Designing a minibinder against vitelline membrane outer layer protein 1 homolog

The target is mammalian vitelline membrane outer layer protein 1 homolog.

Target sequence: MELQAGARLLLLLGVMCYGHAQIQVHVEPRYASIVDVTNGGTWGDWAWPEMCPDGYFASGFSVKVEPPQGIPGDDTALNGIRLHCTRGNSQKNTHVVESQSGSWGSWSEPLWCPGTSFLVAFCLRVEPFTFPGDNTGVNNVRFRCSDGVELEGPGLNWGDYGEWSNSCPKGVCGLQTKIQKPRGLRDDTALNDIRIFCCAS

Starting binder sequence: DDPADETPEERRARLATPAGFQAAVERFQRALVVLRPVYGDNQPEYLRILDKHADYKAMTPEQRAVIRELVRAQ

All structures here are computed rather than measured, so every effect on binding is a prediction.

The first candidate carries T60S, and the modeled complex suggests that it binds about as well as the starting design. Binder residue 60 lies in a loop and only grazes target Y18, whether it is threonine or serine, so the lost methyl group appears to contribute little. The starting design remains the incumbent, the best design so far and the one on which each new candidate is built.

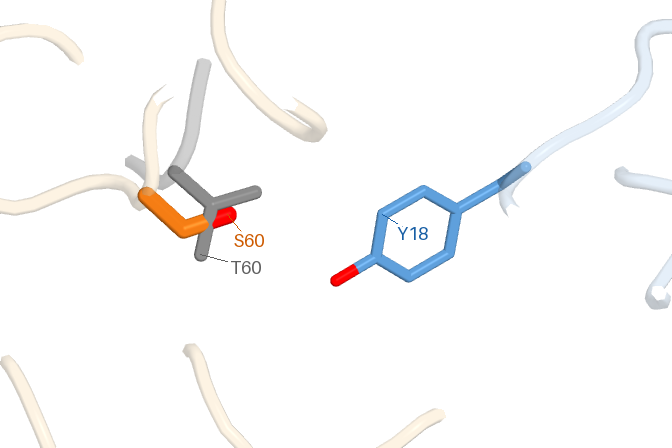
T60S beside target Y18, with the old side chain in gray, the new one in orange and the target in blue. Only one of the repeated predictions is pictured each time, with dashes for its possible hydrogen bonds; the discussion ignores those that don't recur across predictions.

Binding is next evaluated for A31F, which is predicted neither to help nor to hurt. In the binder's helix 2, both alanine and phenylalanine rest against target W48 and P49. With the larger side chain, binder V33 and K52 gain contacts, but binder R27 loses its salt bridge to target E50, and binder F28 and R30 leave target W48 and M51, respectively. The gains and losses may cancel, and A31 stays.

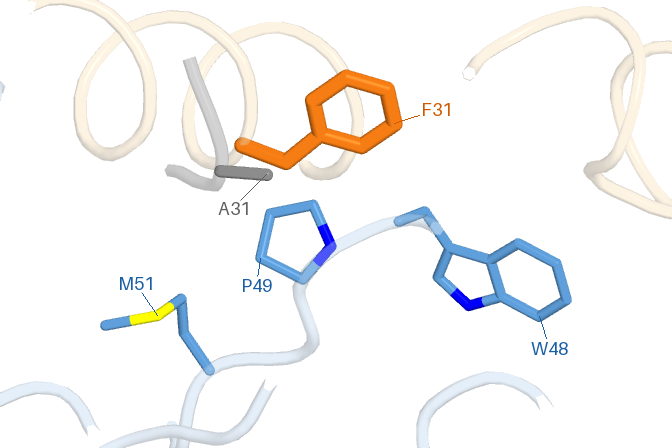
A31F with target W48, P49 and M51.

V66L probably makes no difference to predicted binding. In helix 5, the binder's valine lies against target M16, whereas leucine merely brushes target L11, and binder E62 comes away from target Y18. These contacts seem to carry little weight. The incumbent is unchanged.

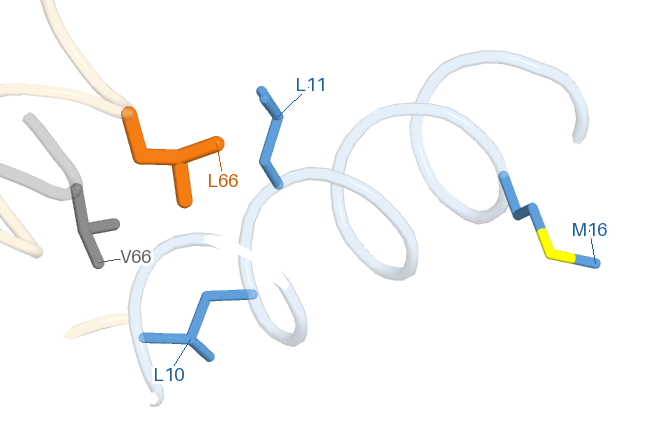
V66L with target L10, L11 and M16.

The modeled complex suggests that E69M leaves binding level with the incumbent's. Also in helix 5, the nonpolar methionine settles against target M16, which the glutamate scarcely reaches. Closer contact with this part of the target brings no evident reward, and the mutation is not kept.

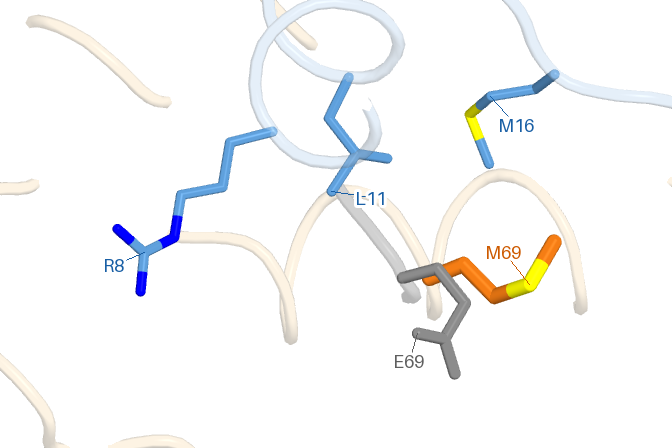
E69M with target R8, L11 and M16.

Binding is evaluated for D2N, which is predicted to help. The aspartate, in the binder's N-terminal loop, has no lasting contact, and the asparagine only skims target V96 and V97. Elsewhere, binder R48 loses its salt bridge to target D45, and binder V66 leaves target M16. The contacts do not explain the gain, although removing a negative charge near target E98 may ease repulsion. This candidate becomes the incumbent.

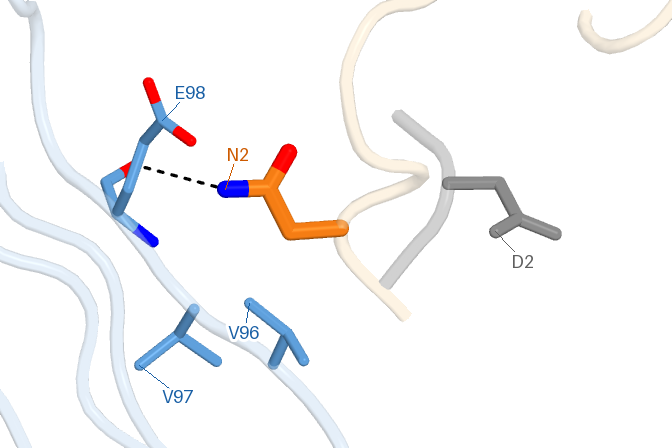
D2N with target V96, V97 and E98, the old binder superimposed on the new pose.

V34W probably impairs binding, and by a large predicted margin. The binder's valine, in helix 2, nestles among target A32, P49, M51 and F197. Tryptophan gives up P49 and spreads onto target S33, I34 and C198, while binder R30 loses target P53. New contacts from binder D1 to target H95 and a restored salt bridge from binder R48 to target D45 do not compensate. A reasonable inference is that the indole is too bulky for a site that suits a compact side chain. V34 is retained.

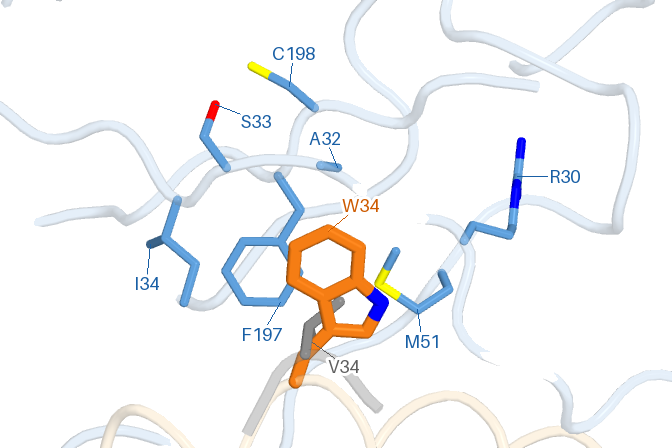
V34W with target A32, S33, I34, M51, F197 and C198.

The modeled complex suggests that L32Y, K52L and L70P together loosen binding relative to the incumbent. Binder residue 32, in helix 2, keeps its contact with target W48. In helix 3, K52L exchanges a salt bridge to target D45 for nonpolar contact with target A47, and removes a positive charge near target K181. Binder residue 70 has no stable contact in either form, but proline could disrupt helix 5. Binder R30 and V34 also lose target P53 and P49, respectively. The missing salt bridge and the proline are plausible causes, but no mutation is isolated, and all three are discarded.

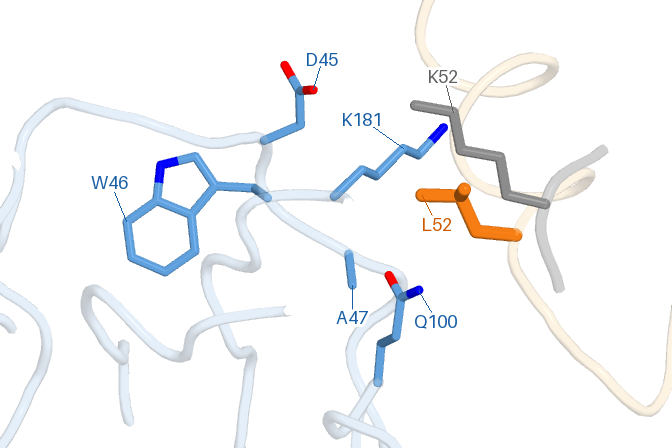
K52L with target D45, W46, A47, Q100 and K181.

Binding is evaluated for D1Y, which has no clear computed effect. At the binder's N terminus, aspartate lightly touches target H95 and V96, while tyrosine finds no consistent partner. Binder A4 gains contact with target E98 as binder V34 loses target P49. An aromatic ring with no surface to cover seems to offer little, and D1 stays.

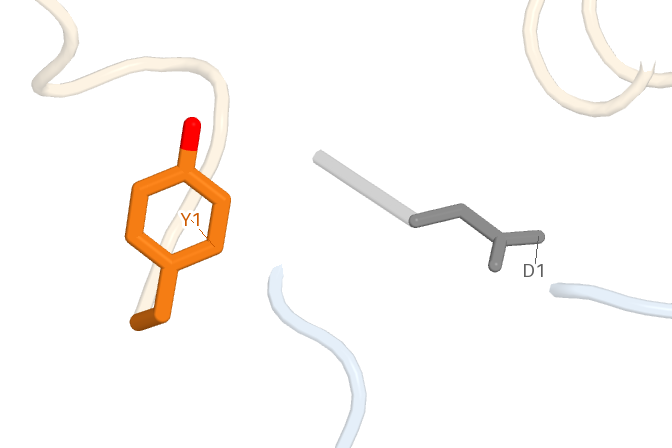
D1Y with the old binder superimposed on the new pose and no target residue near enough to draw.

Q22M, E26R and L50Q together probably impair binding, and the predicted loss is severe. In the incumbent's helix 2, Q22 just reaches target V25 and E26 has no regular partner, while L50 in helix 3 lies against target W48. The mutant cannot be placed reliably on the target, so its contacts are unknown. A polar glutamine may be a poor substitute for leucine beside the tryptophan ring, but any of the three mutations could be responsible. None is kept.

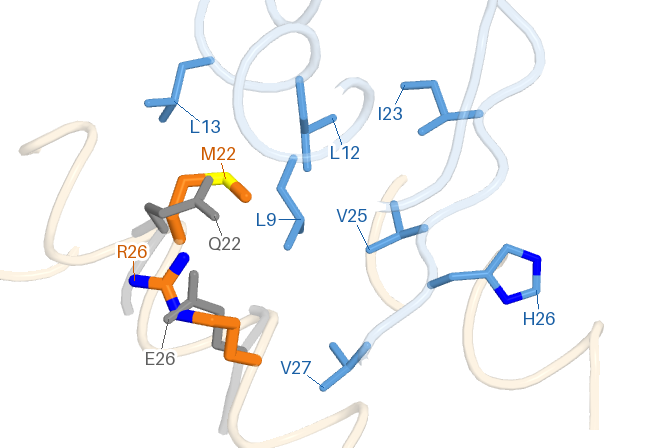
Q22M and E26R with target L9, L12, L13, I23, V25, H26 and V27.

The modeled complex suggests that V38R leaves binding about where it is. The arginine, in helix 2, keeps the valine's contact with target I34 and forms a salt bridge with target D36, but it also approaches the positive target R195. Binder V33 gains target Y31 and binder Y39 hydrogen bonds to target R195, while binder R30 and V34 lose target P53 and P49. Attraction and repulsion may offset each other on this surface of mixed charge. The incumbent stands.

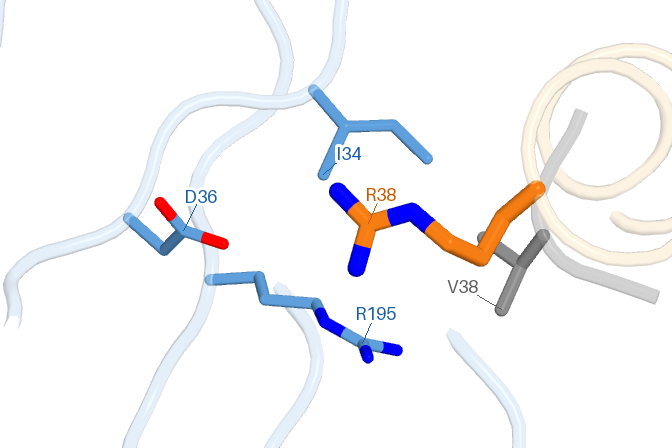
V38R with target I34, D36 and R195.

Binding is evaluated for P37M, which is predicted to help greatly. The proline in helix 2 hardly meets target I34, whereas methionine lies along the target strand at A32, S33 and I34. Binder Q29 also gains target V25, and binder R30 adds contact with target C52 and a hydrogen bond to the backbone of target M51. The flexible side chain likely buries more of the strand, and removing a proline may also steady the helix. This candidate, carrying D2N and P37M, becomes the incumbent.

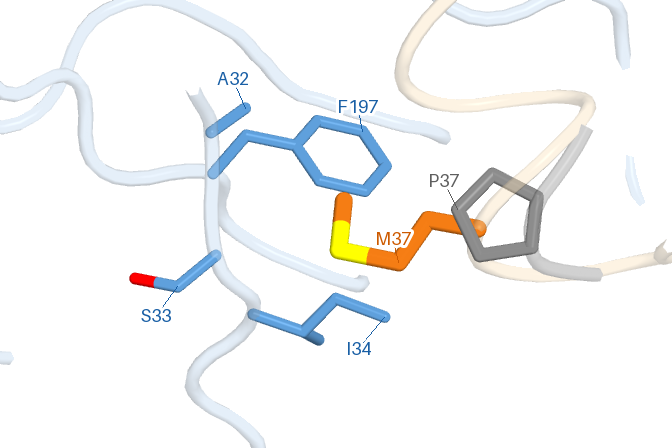
P37M with target A32, S33, I34 and F197.

A4V, V38I and I49M together probably improve predicted binding. In the N-terminal loop, valine presses against target R82, V96 and E98, where alanine only grazes R82 and E98. In helix 2, isoleucine turns marginal contacts with target I34, R195 and F197 into firm ones. In helix 3, methionine keeps target A47 and W48 and extends to W46. Binder N2 gains target V97 and binder R48 hydrogen bonds to the backbone of target W46, although binder R30 and Y39 lose hydrogen bonds to target M51 and Q176, respectively. Each new nonpolar side chain reaches a little farther and may fill a gap, but none can be credited alone. All three pass into the new incumbent.

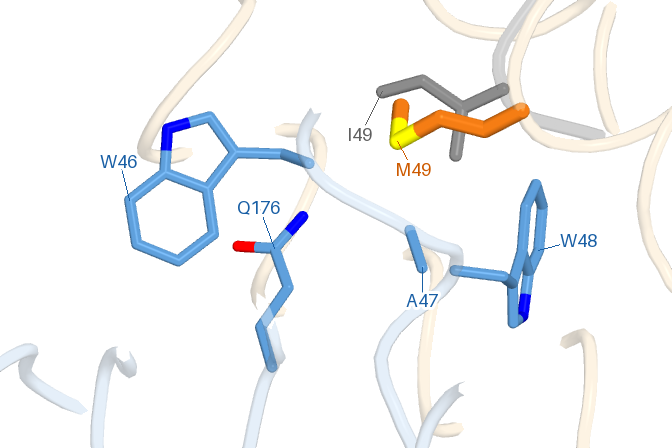
I49M with target W46, A47, W48 and Q176.

The modeled complex suggests that F28Y, R30V and E62D together loosen binding. In helix 2, binder residue 28 stays against target W48. Valine at binder position 30 removes a like charge near target R30 and touches target Y31 and M51, but gives up the arginine's contacts with target C52 and P53, including a hydrogen bond to the C52 backbone. Binder residue 62, in helix 5, has no lasting contact in either form. The binder also shifts, with its N2 leaving target V97 and its F21 and Q22 leaving target I23. Loss of the arginine's reach is a plausible cause, though it is not tested separately. The incumbent is retained.

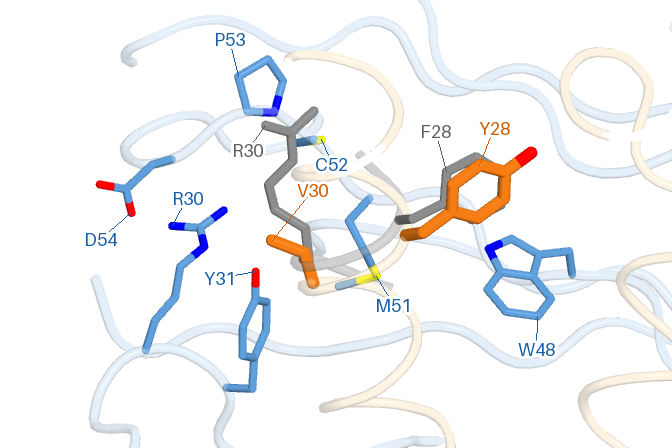
R30V and F28Y with target R30, Y31, W48, M51, C52 and P53.

Binding is evaluated for E62A, which is expected neither to help nor to hurt. Neither side chain at this helix 5 position engages the target consistently, which fits the outcome. Binder Q22 and V25 lose packing against target Q24 and I23, respectively, at no apparent cost. E62 stays.

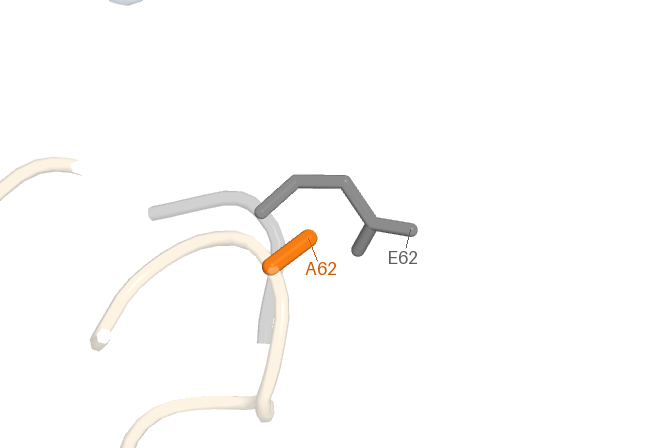
E62A with no target residue near enough to draw.

Q43K probably makes no difference to predicted binding. In helix 3, neither glutamine nor lysine has a stable partner on the target, so the added charge seems to have nothing to act on. Binder R48 loses its hydrogen bond to the backbone of target W46 without a clear penalty. The mutation is not kept.

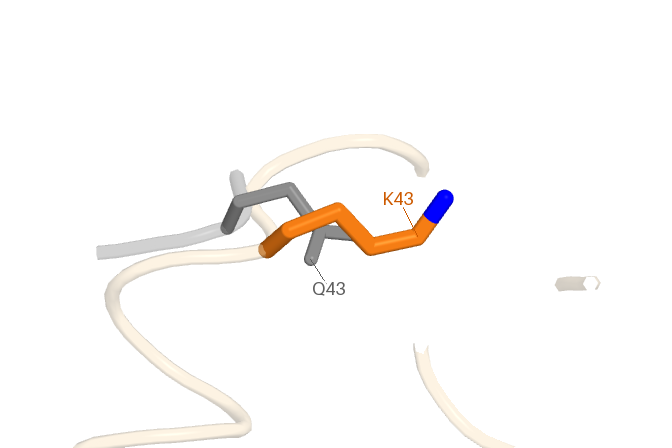
Q43K with no target residue near enough to draw.

The best design overall carries D2N, A4V, P37M, V38I and I49M. It is predicted to bind far better than the starting design, and its interface is modeled with confidence.

Final binder sequence: DNPVDETPEERRARLATPAGFQAAVERFQRALVVLRMIYGDNQPEYLRMLDKHADYKAMTPEQRAVIRELVRAQ

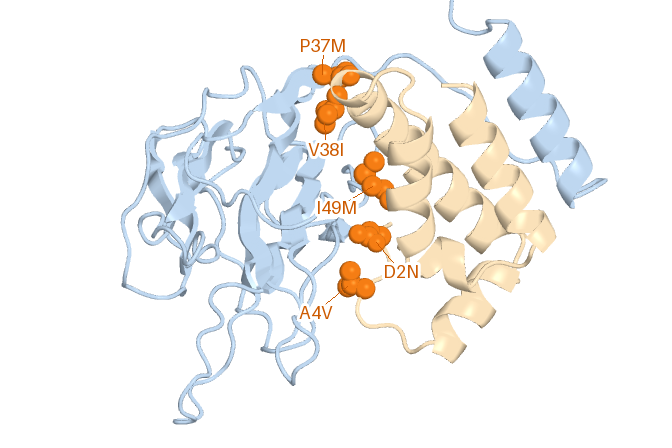
The final complex, with the target in pale blue, the binder in pale orange and the side chains that differ from the start as orange spheres.

The predictions favor a binder whose helices 2 and 3 cover two neighboring nonpolar patches. Binder F28, A31, L32, L35, M49 and L50 gather around target W48, while binder V34, M37 and I38 cover the surface formed by target A32 to I34, M51 and F197. Position 34 does better with compact valine than with tryptophan, and position 37 with methionine than with proline. Valine at 4, isoleucine at 38 and methionine at 49 are favored as a group.

Around this core, the predictions favor neutral asparagine over aspartate at binder position 2. The best design also keeps salt bridges from binder D5, R27 and K52 to target R82, E50 and D45, respectively, and a hydrogen bond from binder R30 to the target backbone. The clearest thing to avoid is bulk at binder position 34. Shortening R30, making L50 polar, removing the charge of K52 and putting proline in helix 5 also call for caution, although each appears only within an unfavorable combination. The single mutations tried at binder positions 1, 43, 60, 62, 66 and 69 bring no predicted gain, which suggests that the periphery has less to offer than a close fit along helix 2.